# Side-chain requirements of a nanobody interface with ribonuclease VapC

A tryptophan on a β-strand is the most distinctive residue of this site on ribonuclease VapC from Actinomycetota. Methionines and leucines join it in a hydrophobic patch, bordered by arginines and acidic residues. The binder is a nanobody (VHH), and both chains are numbered sequentially, without an antibody numbering scheme.

Target sequence: MIVVDASAIANMLVYADGRGRKARAIMGRDTEWAAPEHWKAEVFSVLRGLVLGGKLTHDHGAGALSRIPRLGVDHVSLDPLLPRMWQLRSAVSGYHAAYVALAEARDLTLVTADARLARAAARYCRIELAS

Starting nanobody: QGQLVESGGGLVQPGGSLRLSCADAGDIFSSSIMAWYRQAPGKERELVARIGSKGRTLYADFVKGRFTISRDNAKSTLYLQMNSLKPEDTAMYYCARFDLNSYGRIYWGQGTRVTVSA

Predicted structure:
Amino acid sequence: MIVVDASAIANMLVYADGRGRKARAIMGRDTEWAAPEHWKAEVFSVLRGLVLGGKLTHDHGAGALSRIPRLGVDHVSLDPLLPRMWQLRSAVSGYHAAYVALAEARDLTLVTADARLARAAARYCRIELAS
Amino acid sequence: QGQLVESGGGLVQPGGSLRLSCADAGDIFSSSIMAWYRQAPGKERELVARIGSKGRTLYADFVKGRFTISRDNAKSTLYLQMNSLKPEDTAMYYCARFDLNSYGRIYWGQGTRVTVSA
């Protein structure tokens, strides 16, 4: 089982280049995926930003969005994670803290395409950078 | 045709067993992630079990311990052994080929109906 963040999932869904290929290769190695319960909203936000920023067409964004509900990611309630997220508040940003707390609590590797998260989280859990 | 074809559904009493099969006529079965999904009336389609090309499995929380996913790459066939069936398991069961190399697109079979009632 691996924890997958929104950047890795978005890259898997939308990019044909090395960003997407690396995300798909890592996710294909371990098909048991976990994320905090808000992960769909974060992937939506990434897709929205790419479309509004001209990096992704509207139709391509809508197609990627349509695949999110059936990815089969095990989503975890934030409630048991909140105490640890609070302890991490000065080291990791709010949304990212949930992914770190989940990876730490379950002793899982966190897969991310976000190099900033990878650097901030490296002392707390195993990281695999998918970019 | 590179179609997924499910079989083995039917009517069964609570506590009973069924074995679902899915034949893949295509040539990418052995390299694909395969899955079973289900859809009850008025509900969204949900993952039941997934099996990677190297045999790593994932089960939804509601089915762990009762169902077993397996694959036979030589026959290009996916299986779901369903034991200790409950009325809540009543649904259409779909074979799915999850293709990460097609950007996470799912290729669906037509489904096989499972009905669990007294």

Nothing here is measured: the structures are computed, and each effect on binding reflects a prediction model's assessment of the interface.

In the starting complex, the nanobody's CDR2 lies along target residues D30 to W33, while CDR3 covers the hydrophobic patch and reaches target R24, R67 and R70. Each mutant is made from, and compared with, the best design so far, called the template.

## CDR3 beside target L13 and A16

The first mutation, Y to W at position 103 in CDR3, is predicted to destabilize the complex severely. The template's tyrosine rests against target L13, Y15, A16 and R24, and its backbone forms a hydrogen bond with target R67. With tryptophan, the model finds no reliable placement for the nanobody, so there are no new contacts to interpret. The larger indole may not fit the space that holds a single ring.

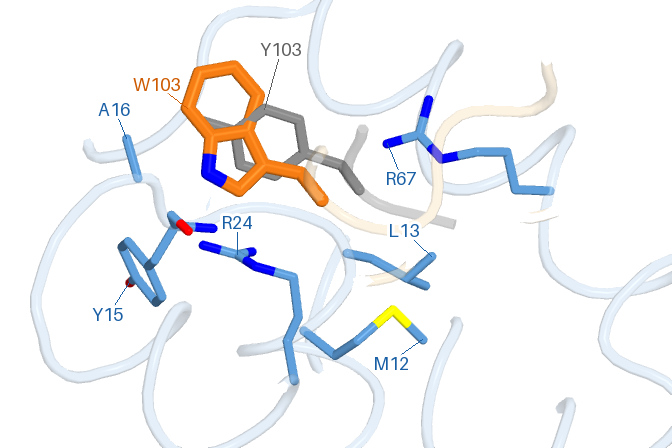
Y to W at position 103, with the old side chain in gray, the new one in orange and target residues M12, L13, Y15, A16, R24 and R67 in blue. Dashes in these pictures mark polar contacts in a single prediction; some don't hold up in repeat predictions, and the text doesn't count them.

Y to G at position 103 is also computed to be highly unfavorable, and leaves the binding mode unresolved. Glycine could in principle keep the backbone hydrogen bond, but it has no side chain to lay against target L13 and A16. Lost packing and a more flexible loop are both plausible causes. The template keeps Y103.

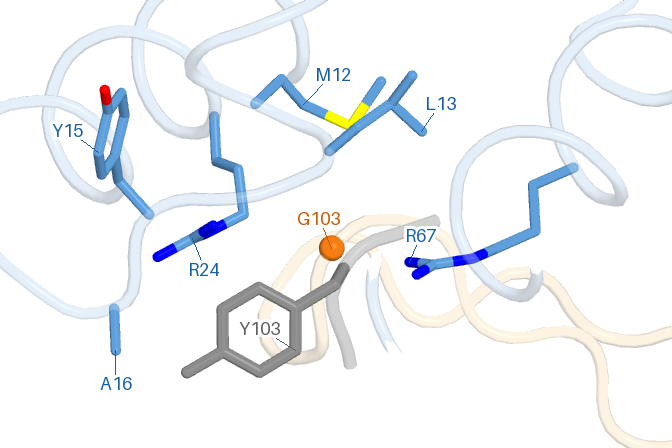
Y to G at position 103, shown with target M12, L13, Y15, A16, R24 and R67.

## CDR2 along the target's backbone and acidic edge

The mutant with R to A at position 50, in CDR2, is much less likely to bind, by the model. The arginine forms hydrogen bonds with the backbone of target T31 and L71 and leans on target W33, linking two segments that are distant in sequence. Alanine has neither the reach nor the side-chain donors to do this, which may explain why no dependable complex emerges.

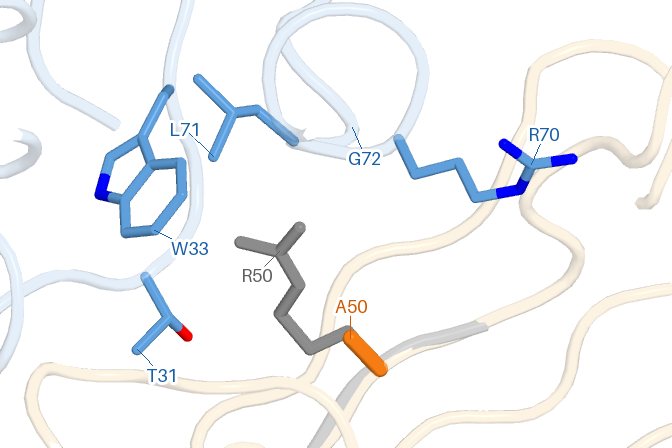
R to A at position 50, with the mutant laid onto the template's pose beside target T31, W33, R70, L71 and G72.

Further along CDR2, R to Y at position 56 is expected to enhance affinity. The arginine forms a salt bridge with target D30. The tyrosine instead lies against target M1, E32 and D74, with a hydrogen bond to D74 and another from its backbone to E32.

The surrounding contacts shift as well. Binder R50 gains a hydrogen bond to the backbone of target G72, and the backbone of binder S53 gains one to target T31. Binder R50, L58 and L100 lose their packing with target W33, E32 and R24, respectively. The wider hydrogen-bond network appears to outweigh these losses and that of the salt bridge, and this mutant becomes the template.

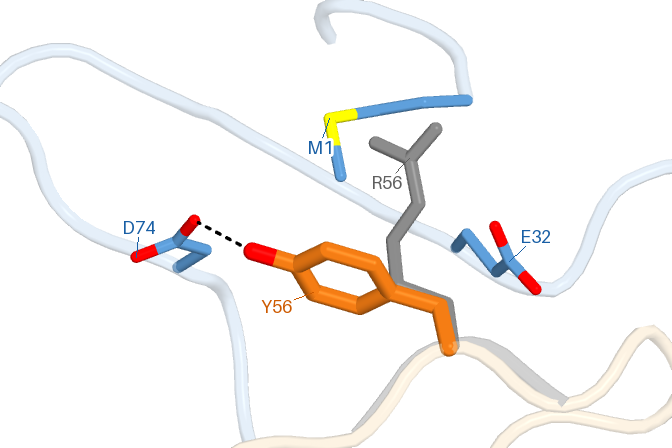
R to Y at position 56, with the previous binder laid onto the new pose near target M1, E32 and D74.

## The CDR3 turn and small residues at the interface

On the Y56 template, Y to G at position 103 is again predicted to be strongly destabilizing. Here the tyrosine contacts target L13, A16 and R24 and keeps its backbone bond to R67, whereas the glycine mutant cannot be placed with confidence. The altered CDR2 evidently does not compensate for losing the ring.

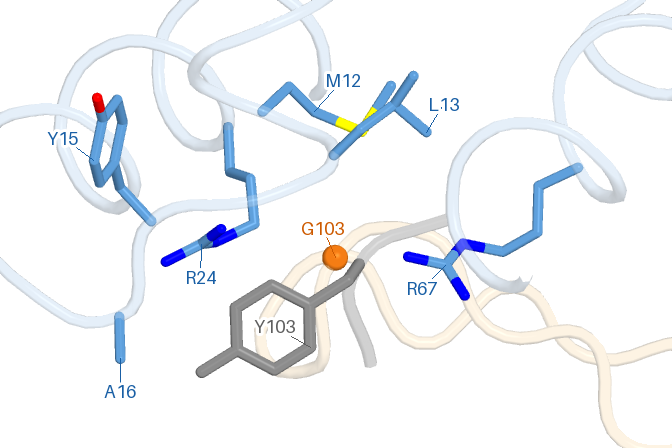
Y to G at position 103 in the Y56 template, with target M12, L13, Y15, A16, R24 and R67.

A double mutant, G to A at position 52 in CDR2 and S to F at position 102 in CDR3, is expected to reduce affinity sharply. In the template, G52 only grazes target T31, and S102 makes similarly light contact with target R67. Both mutations add bulk and might disturb their loops, but the mutant has no trustworthy pose and their effects cannot be separated. Neither is retained.

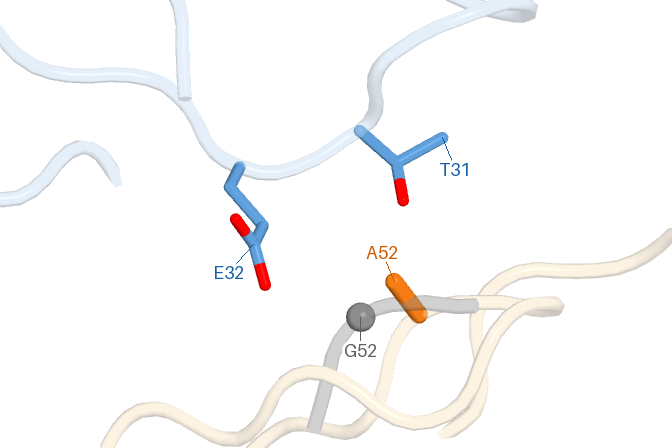
G to A at position 52, one of the paired mutations, beside target T31 and E32.

Taken alone, S to H at position 102 is computed to be very unfavorable. No well-defined complex results, and the serine's marginal contact with target R67 does not explain so large an effect. One possibility, also consistent with the phenylalanine mutant, is that this turn needs a small residue to hold its shape.

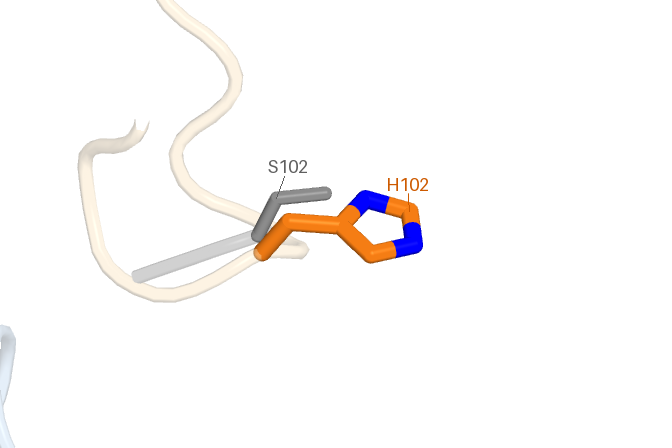
S to H at position 102, with no target residue near enough to be drawn.

With G to L at position 104 in CDR3, the model judges the nanobody far less likely to bind. The glycine just brushes target M12 and R67, and the leucine mutant has no settled orientation on the target. There may be too little room for a side chain, or the loop may need backbone angles that glycine adopts most easily.

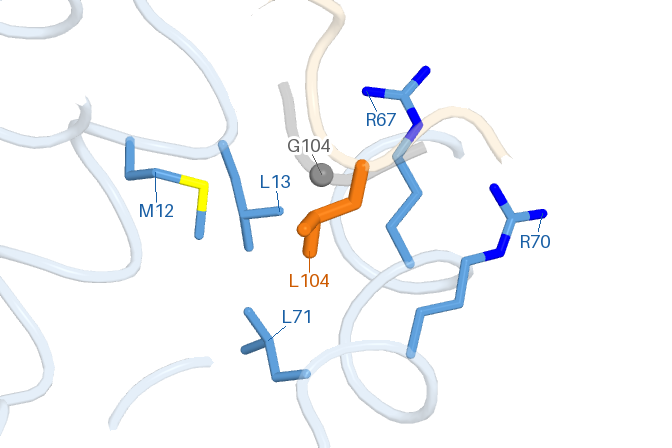
G to L at position 104, among target M12, L13, R67, R70 and L71.

## Contacts with target R70 to D74

F to L at position 98, at the base of CDR3, is predicted to stabilize the complex. The template's phenylalanine contacts target R70 and L71. Leucine keeps only the L71 contact, while the binder's framework residue W108 regains the contact with target R70 that it has in the starting design. A smaller hydrophobic side chain may let its neighbors settle more closely against the target. L98 joins Y56 in the template.

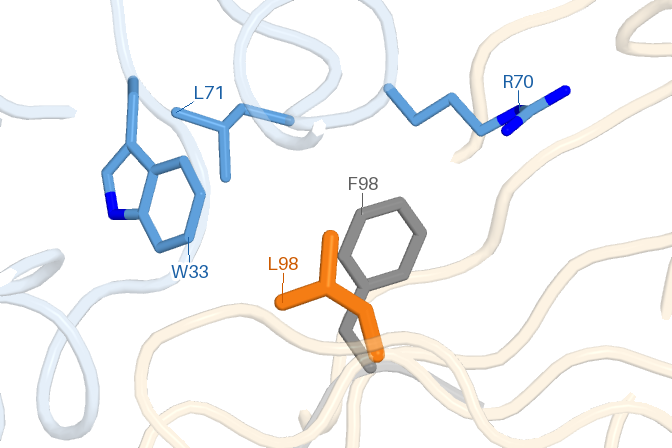
F to L at position 98, shown with target W33, R70 and L71.

Two CDR2 mutations, K to P at position 54 and L to K at position 58, are together computed to be favorable. At position 54, a hydrogen bond to the backbone of target R29 gives way to a glancing contact. At position 58, a leucine that scarcely reaches target G72 is replaced by a lysine that forms a salt bridge with target D74. Binder Y56 also gains contact with target D30.

The new charge pair is an attractive explanation, but proline may contribute by stiffening the loop, and neither mutation is tested alone. Both pass into the template.

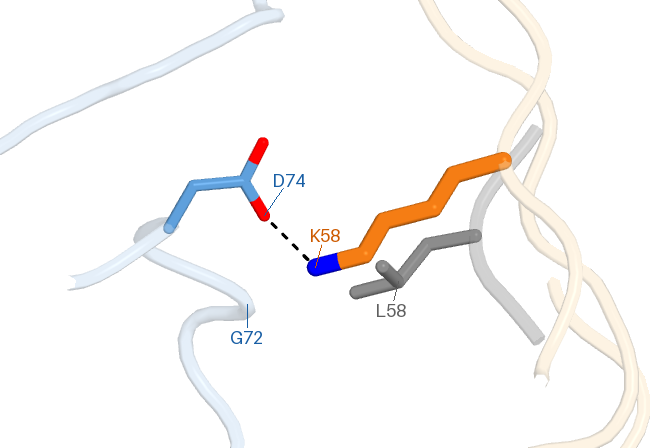
L to K at position 58, one of the paired mutations, with target G72 and D74.

## CDR3 over the helices bearing M12 and R24

G to W at position 104 is expected to cause a large loss of affinity. The glycine sits at the edge of contact with target M12, R67 and L71, and the tryptophan mutant yields no credible docked structure. As with leucine, crowding or a strained backbone is a reasonable inference. A residue can thus make little contact and still be difficult to replace.

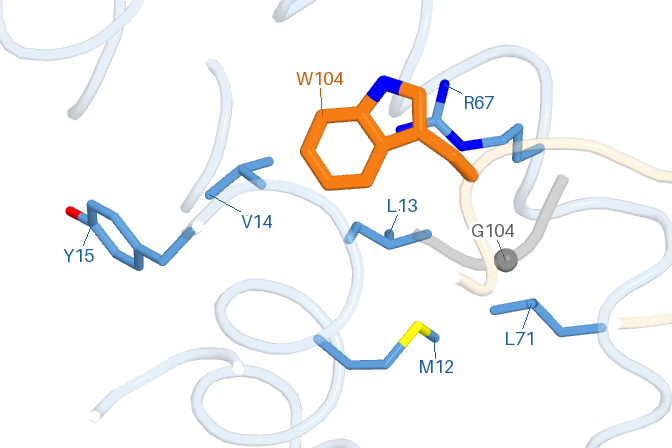
G to W at position 104, with the mutant laid onto the template's pose among target M12, L13, V14, Y15, R67 and L71.

N to D at position 101 in CDR3 leaves predicted affinity essentially unchanged. Both side chains only skim target R24, so the added negative charge produces no salt bridge. Elsewhere, binder Y56 loses its contact with target D30. The template keeps N101.

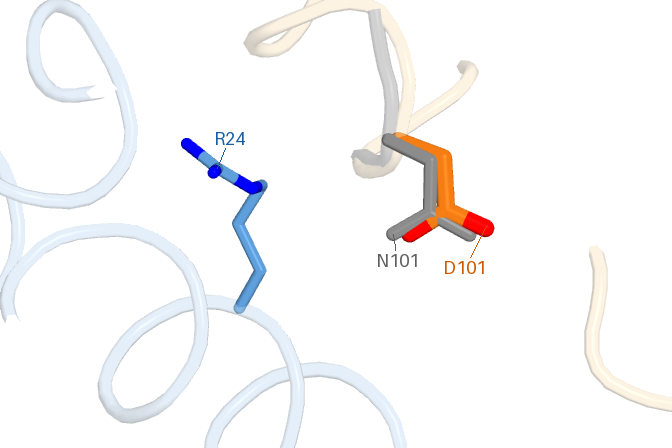
N to D at position 101, next to target R24.

N to Q at position 101 is likewise computed to be about neutral and is not carried forward. The longer amide engages target R24 no more closely than asparagine does. This position seems to be peripheral and tolerant, at least of similar polar residues.

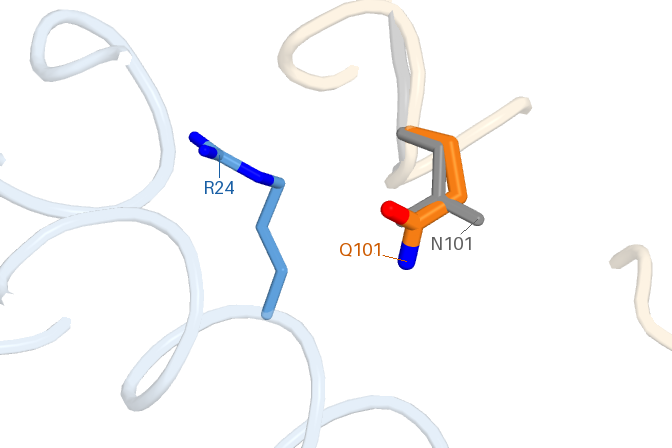
N to Q at position 101, next to target R24.

L to Y at position 100 in CDR3 is predicted to destabilize the complex greatly. In this template, leucine nestles among target M12, R24, M27 and W33. Tyrosine loses all of these contacts and lies against target G28 instead. Binder Y56 exchanges target D30 for T31, and binder Y103 picks up target Y15. The pocket probably suits a compact aliphatic group and cannot accept a long, rigid ring with a polar tip, so L100 stays.

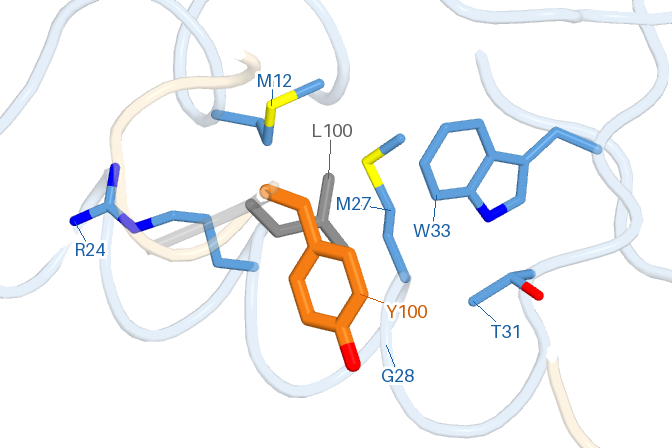
L to Y at position 100, with target M12, R24, M27, G28, T31 and W33.

Y to V at position 103 makes binding much less likely, according to the model. The tyrosine's contacts with target L13, A16, R24 and R67 give way to an uncertain pose. Valine is hydrophobic, but presumably too short to span this surface. Together with the glycine and tryptophan mutants, this suggests a requirement for tyrosine's particular size and shape.

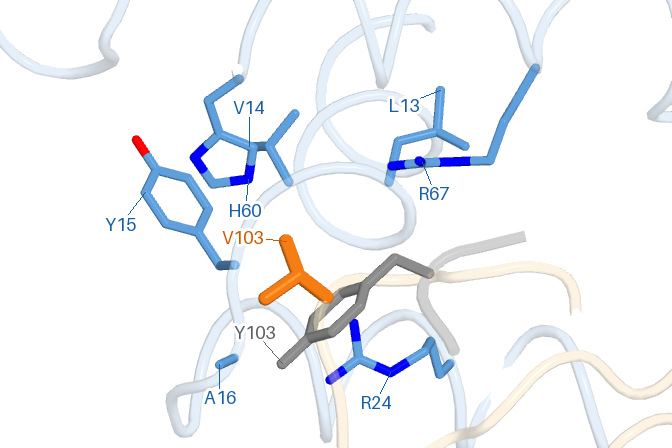
Y to V at position 103, with target L13, V14, Y15, A16, R24, H60 and R67.

## The interface as a whole

The best design of the series carries P54, Y56, K58 and L98, and is predicted to form a far more stable complex than the starting nanobody.

Final sequence: QGQLVESGGGLVQPGGSLRLSCADAGDIFSSSIMAWYRQAPGKERELVARIGSPGYTKYADFVKGRFTISRDNAKSTLYLQMNSLKPEDTAMYYCARLDLNSYGRIYWGQGTRVTVSA

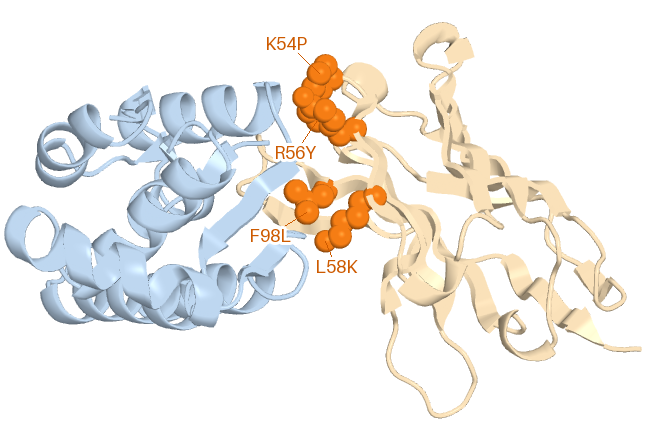
The final complex, with the target in pale blue, the binder in pale orange and the side chains that differ from the start as orange spheres.

Over the target's hydrophobic patch, the predictions favor closely fitted CDR3 side chains. These are leucine at position 100 for the pocket of target M12, M27 and W33, tyrosine at 103 against target L13, A16 and R24, and leucine in preference to phenylalanine at 98 beside target L71.

Along the polar edge, they favor a CDR2 that bonds to the target's backbone, through arginine at position 50 and the main chain of S53. Tyrosine is preferred to arginine at 56, where it lies against target D30 and E32 in the final model. Lysine at 58, paired with target D74, is favored in combination with proline at 54.

The predictions argue against shortening binder R50 to alanine, placing tyrosine at 100, or replacing Y103 with a larger or smaller residue. They also disfavor bulk in the CDR3 turn, where serine at 102 and glycine at 104 are best retained. Position 101 accepts asparagine, aspartate or glutamine with little computed difference.